Reshaping a minibinder for a LytTR-type domain protein

The target was an HTH LytTR-type domain-containing protein from Paenibacillaceae, possibly a single domain of it, and the binder was a 71-residue minibinder. Every structure and binding outcome here was computed, and none was measured.

Target sequence: MTLKDRNVYEDFDVETDILFFKVGSLGLVIFHGSNYNIKKRMSAEEINRLIGSGTFQPAGSDCYVNIGKISAIEEGTVYFGGRGPDHKRLPVSRWRVHSLRTRLTTHGGKQAQ

Starting design: DNENLPIDIEEYDPKEVKKMNFAEKKKYVKKYVKVFAKKLSEESKRALRYILYKDFGLTPEEIEEVIKLLQ

The starting design met the target along two surfaces. Near its N-terminus, binder I7, I9 and Y12 formed backbone hydrogen bonds with target strand residues N37, K39 and R41, much as neighboring strands do in a sheet. Binder E10, D55 and E11 added salt bridges to target K39, K40 and R41, respectively. Alongside, the binder's third helix lay against target Y9, F12, Y36 and I38, and its fourth helix also reached target Y9.

Each step applied several swaps to the incumbent, the best design so far, and was judged against it. Swaps always name binder positions.

1. L5Y/R46K/D55P changed a loop leucine lying against target N35, Y36, N37 and K88, and two third-helix residues, an arginine engaging target D11 and D17 and an aspartate paired with target K40. The predicted effect on binding was unfavorable, and the starting design stayed. Binder K46 kept the arginine's partners, but Y5 reached only target Y36, P55 lost the salt bridge, and binder Y12 lost its backbone bond to target K39. Proline has neither a charge nor a backbone NH, so it may also have disturbed the helix.

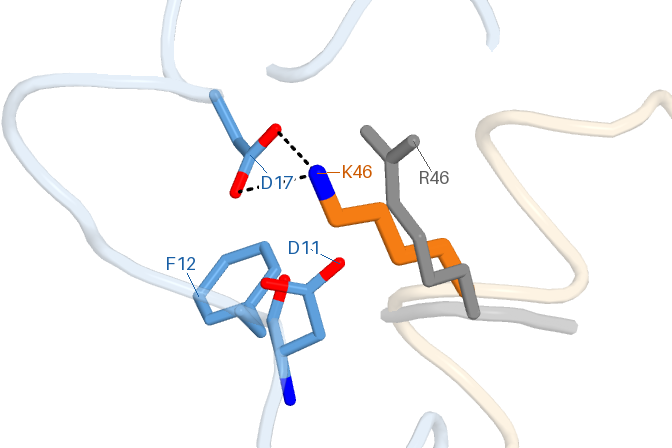
R46K is shown with the old side chain in gray, the new one in orange, and target D11, F12 and D17 in blue. The close-ups each come from a single predicted structure, whose polar contacts are dashed; the description keeps to bonds found in a majority of the models.

2. I7L/Y53F altered a strand residue that rested on target Y36 and bonded to the backbone of target N37, and a third-helix ring lying on target Y9 and E10. The modelled outcome for target engagement was an improvement, and this variant became the incumbent. Both new residues kept the same partners, so the contacts did not explain the gain. A subtly better hydrophobic fit was possible at either site.

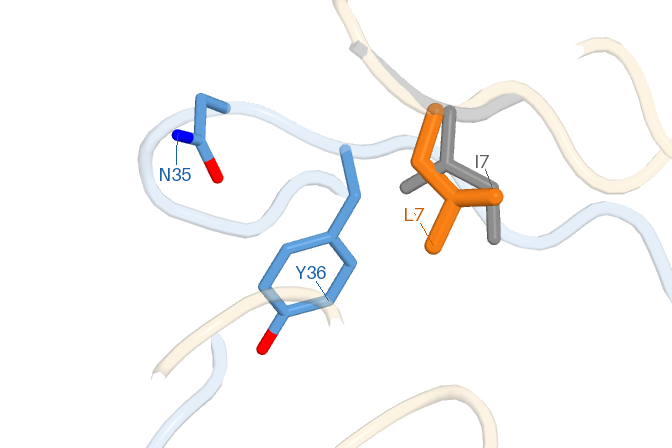
I7L is shown beside target N35 and Y36.

3. D13E/A47I lengthened a loop aspartate touching target R41 and enlarged a third-helix alanine set against target F12 and Y36. The computed call was worse, and neither swap was kept. Binder I47 additionally reached target I38, and binder E10 gained a salt bridge to target K39. However, binder E13 left target R41, and binder S44 lost its hydrogen bond to target N35. The branched isoleucine may have propped the helix away from the target.

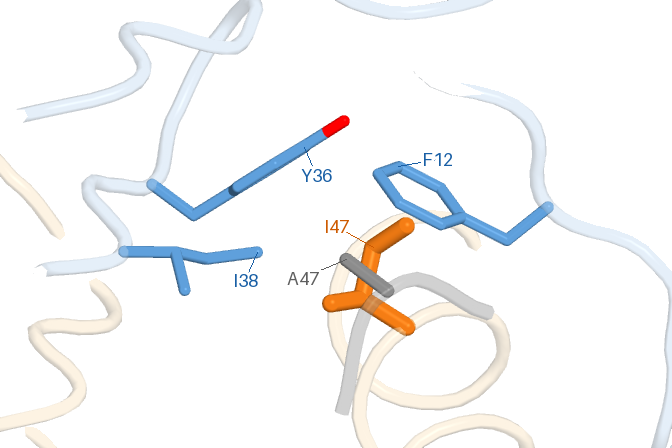
A47I is shown with target F12, Y36 and I38.

4. F53N/P60F replaced the ring on target Y9 and E10 and a fourth-helix proline that also touched target Y9. Afterward, the binder was predicted to hold on more loosely than the incumbent, which stayed. Binder N53 touched only target Y9, and F60 found no lasting partner. Binder P14 gained contact with target K40, but the hydrogen bonds from binder R46 to target D11 and binder E64 to target Y9 disappeared. The fit around that tyrosine had probably loosened.

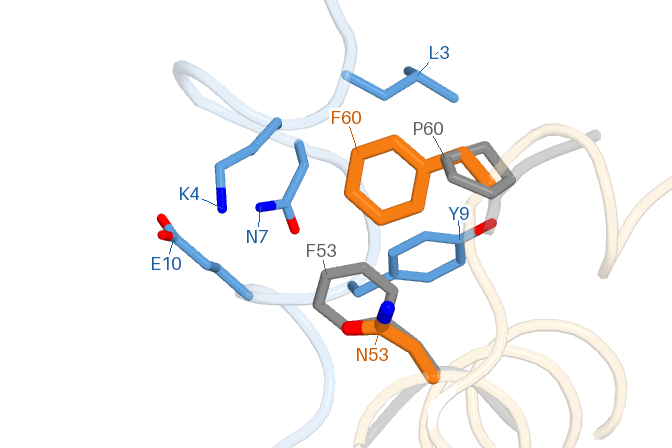
F53N and P60F are shown near target N7, Y9 and E10.

5. L7I/Y12F/F53Y reversed step 2, at target Y36 and Y9, and removed the hydroxyl from binder Y12, a loop residue spanning target I38 to R41. The variant was expected to lose affinity and was dropped. The restored residues kept their partners, with binder I7 adding a backbone bond to target N35, and binder E10 paired with target K39. Binder F12 made no consistent contact, however, and binder D13 and D55 let go of target R41 and K40. Either the reversal or the loosened loop could have been responsible.

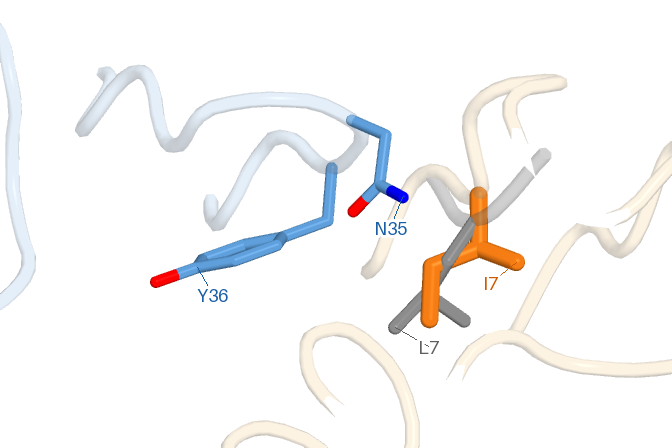
L7I is shown next to target N35 and Y36.

6. A47I/Y50R changed two third-helix residues resting on target F12, with the alanine also touching target Y36. The computed effect on binding was unfavorable, so the incumbent stood. Binder R50 still met target F12, while I47 now lay against target D17 and Y36. Binder S41 and S44 lost their hydrogen bonds to target N35, as did binder R46 to target D11. The echo of step 3 suggested crowding at position 47, although A47I was never tested alone.

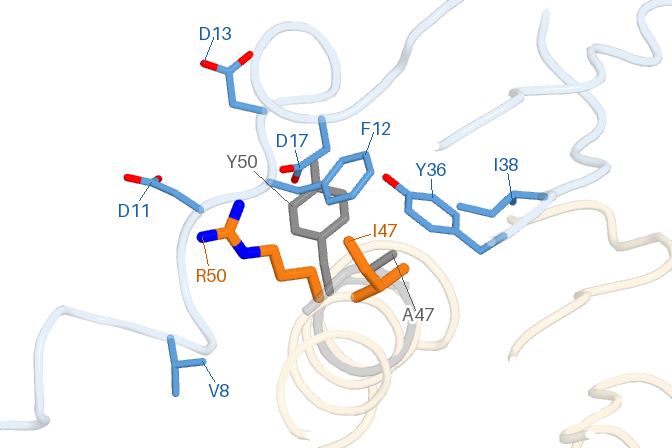
Y50R and A47I are shown among target F12, D17, Y36 and I38.

7. Y12Q/A47F/I63L replaced the tyrosine along the target strand, the alanine facing target F12 and Y36, and a fourth-helix isoleucine on target Y9. The predicted outcome for engagement was a large loss, and the swaps were discarded. The binder could not be placed reliably, leaving no contacts to interpret. Putting a ring where a methyl group had fitted, while removing the loop's aromatic residue, plausibly disrupted both surfaces.

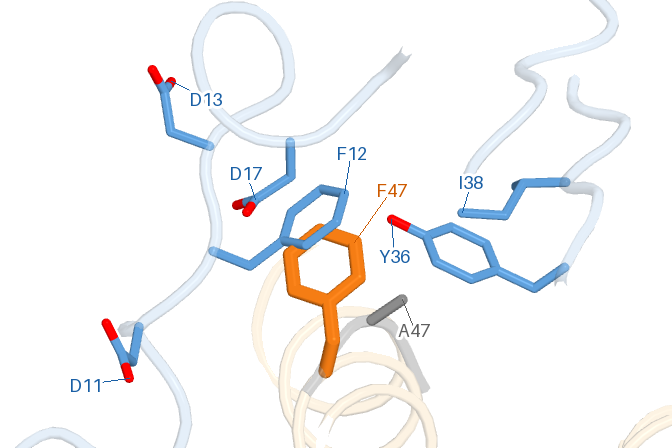
A47F is shown near target F12, Y36 and I38, with the variant overlaid on the earlier design's pose.

8. E11V/R49I/E64N removed three charges: a loop glutamate that touched target L28 and paired with target R41, and two helical residues contacting target Y9. The modelled call was far worse, and the incumbent remained. No dependable bound arrangement emerged. Valine cannot form a salt bridge, which offered one possible reason, but the changes around target Y9 could also have contributed.

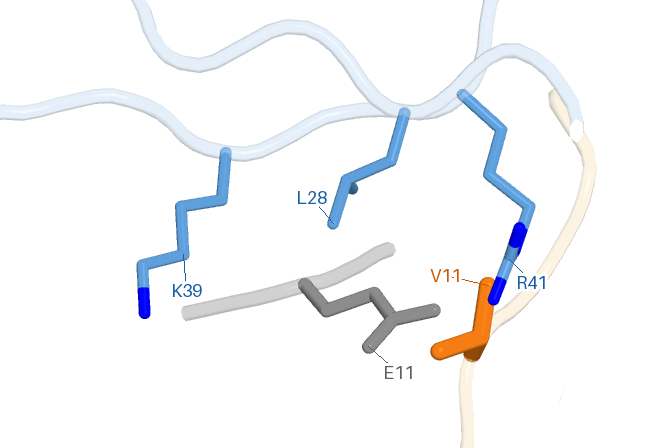
E11V is shown with target L28, K39 and R41, with the variant placed on the earlier design's pose.

9. Y12L/S41D/F53T changed the tyrosine on the target strand, a loop serine hydrogen-bonded to target N35, and the ring on target Y9 and E10. With these swaps, the binder was predicted to grip more loosely than the incumbent, and they were set aside. Binder D41 kept the hydrogen bond, T53 touched only target Y9, and L12 had no stable partner. The binder also shifted, bringing its F36 against target Y36, N37 and I38 while its L5 and P6 lost contacts. The smaller side chains may have anchored the original arrangement less well.

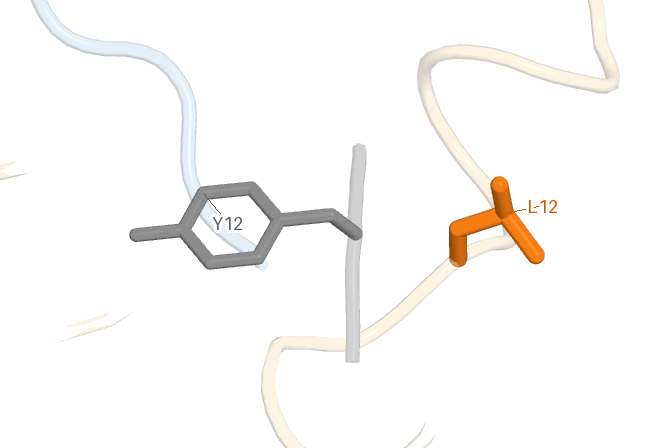
Y12L is shown with the old binder overlaid on the new pose and no target residue near enough to draw.

10. L7I/Y50M/P60R altered residues lying on target Y36, F12 and Y9, respectively. The variant was expected to lose a great deal of affinity and was not kept. All three new residues retained those partners, while binder F53 lost target E10 and binder R46 gained target F12. Such small changes did not explain so large a drop, a reminder that touching the same residue need not mean fitting it equally well.

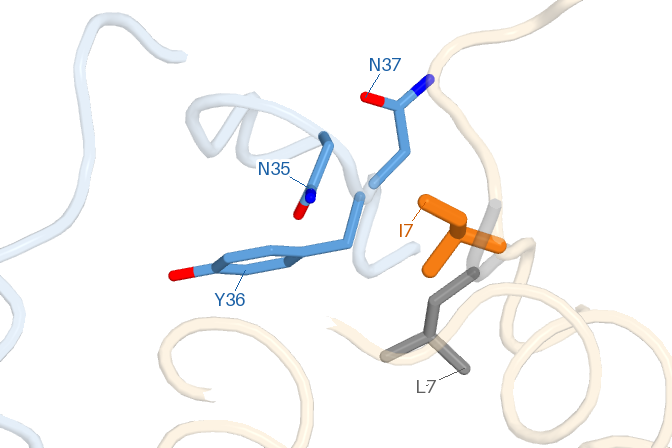
L7I is shown alongside target N35, Y36 and N37.

11. Y12F/F53A/E64D trimmed the tyrosine on the target strand, the ring on target Y9 and E10, and the glutamate hydrogen-bonded to target Y9. The predicted effect on binding was about neutral, and the incumbent was retained. Binder F12 and D64 had no persistent contacts, A53 touched only target Y9, and binder D13 left target R41. New contacts may have compensated: binder N2 reached target K88, and binder E10 and E11 engaged target K39, the former through a salt bridge.

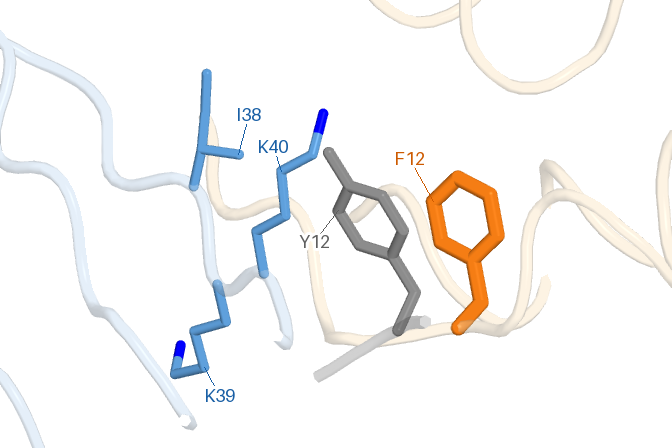
Y12F is shown with target I38, K39 and K40.

12. E11D/Y12M/F53Y shortened the glutamate paired with target R41, replaced the neighboring tyrosine on the target strand, and returned a hydroxyl to the ring on target Y9 and E10. The computed outcome for engagement was a large loss, so nothing carried forward. The binder's position was too uncertain to assign contacts. A shorter acid beside a flexible methionine may have left the loop poorly matched to the strand.

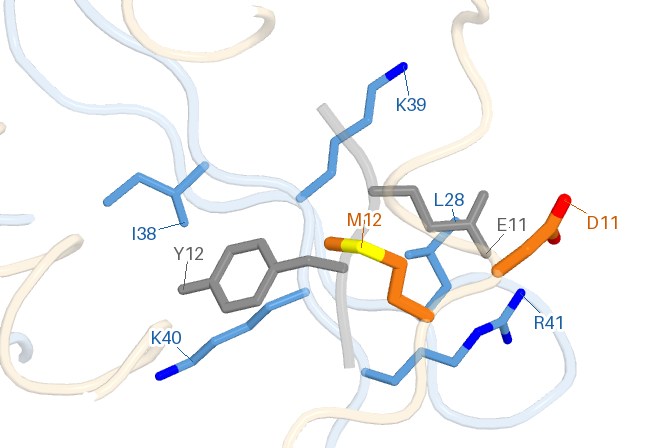
Y12M and E11D are shown near target L28 and I38 through R41, with the variant superimposed on the earlier design's pose.

13. Y12F/D55F changed two residues that met target K40, the tyrosine by packing and the aspartate by a salt bridge. The predicted call was far worse, and the incumbent held. Binder F55 lay against that lysine without balancing its charge. Binder F12 and D13 lost their contacts, although binder E10 paired with target K39. Because Y12F had been tolerated in step 11, losing the acid was the likelier cause, though the accompanying swaps differed.

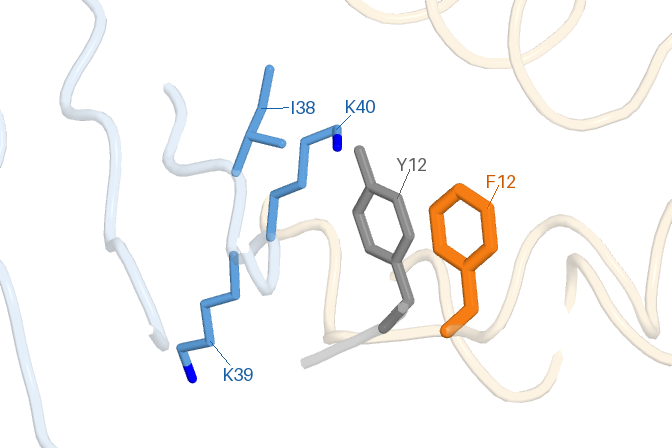
Y12F is shown beside target I38, K39 and K40.

14. L7Y/R49L/E64W replaced the strand leucine on target Y36 and N37 and two charged helical residues on target Y9. After these swaps, the binder was expected to hold on far more loosely than the incumbent, and the variant was dropped. No trustworthy placement was found. The two large rings may have been hard to accommodate, or the arginine may have been missed, as it could have been in step 8.

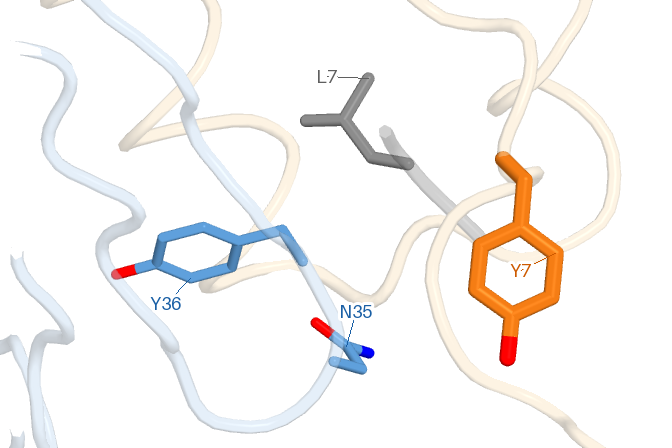
L7Y is shown near target N35 and Y36, with the variant overlaid on the earlier design's pose.

15. D8E/F36Y/E43D changed a strand aspartate that grazed target N37, a loop phenylalanine with no regular target partner, and a third-helix glutamate hydrogen-bonded to target S34. The variant was predicted to gain affinity and became the incumbent. Binder E8 brushed target N37 and K39, binder Y36 still had no partner, and binder D43 kept the hydrogen bond. Binder P14 also settled against target K40. The longer acid may have been drawn toward target K39, but the contacts singled out no swap.

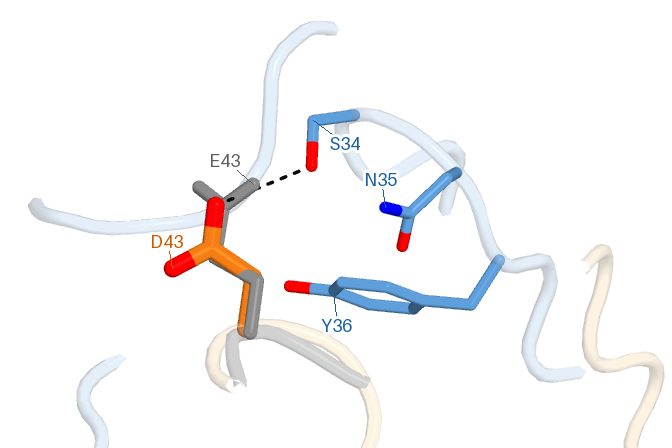
E43D is shown with target S34, N35 and Y36.

16. P6N/E10Q/D13E altered three loop residues: a proline skimming target N35, a glutamate just reaching target K39, and an aspartate against target R41. The modelled effect on binding was favorable, and all three swaps were kept. Binder N6 packed against target N35 and formed a backbone hydrogen bond with it, while binder Q10 and E13 preserved the earlier contacts. Binder E8 gained a hydrogen bond to target N37, and binder N4 reached target D86. Replacing proline frees the backbone and supplies an NH, which may have extended the strand pairing.

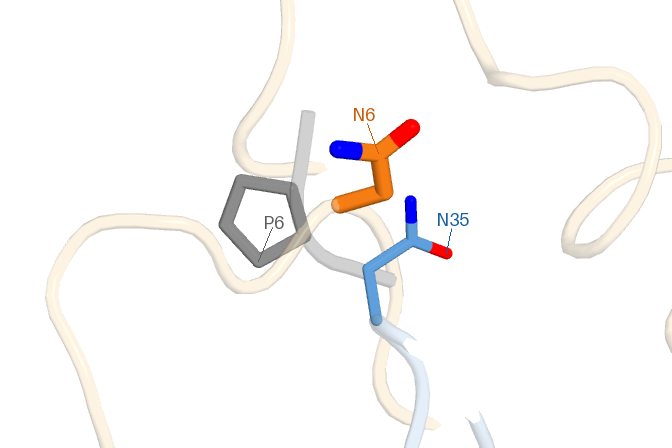
P6N is shown beside target N35.

The best design overall came from step 16 and carried P6N/L7 pairing along the target strand, with the full set of swaps being P6N/I7L/D8E/E10Q/D13E/F36Y/E43D/Y53F. It was predicted to bind far better than the starting design, with a confidently modelled interface.

Final design: DNENLNLEIQEYEPKEVKKMNFAEKKKYVKKYVKVYAKKLSEDSKRALRYILFKDFGLTPEEIEEVIKLLQ

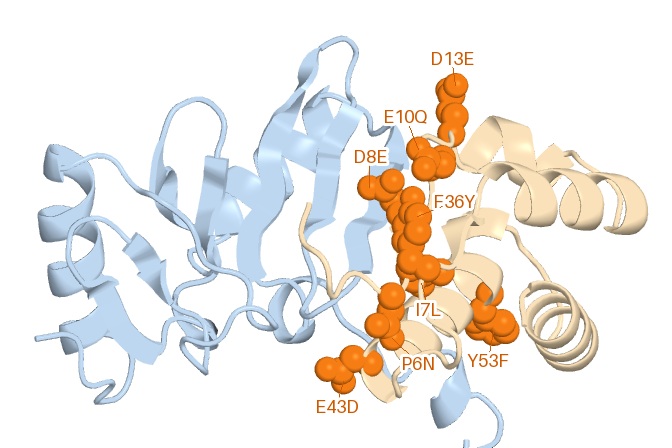
The final complex is shown with the target in pale blue, the binder in pale orange, and side chains that differ from the start as orange spheres.

The predictions favored a binder whose backbone, at positions 6, 7, 9 and 12, paired with target N35 through R41. The preferred version had asparagine rather than proline at 6, leucine at 7 and tyrosine at 12. No replacement for that tyrosine showed steady contact, although one phenylalanine variant broke even. Complementary charges supported the pairing: binder E8, D55 and E11 met target K39, K40 and R41, while binder R46 met target D11 and D17, and binder K54 met target E10.

On the helices, the predictions favored a small alanine at binder position 47, aromatic rings at 50 and 53, and short polar residues at 41, 43 and 44 facing target S34 and N35. Binder R49, P60, I63 and E64 surrounded target Y9, though smaller residues at 53 and 64 were tolerated in one combination. The predictions disfavored variants with bulk at 47, large rings at 7 and 64, or replacements for binder E11, R49, Y50, D55 or P60. Because swaps always came in groups, each of these preferences remained an inference.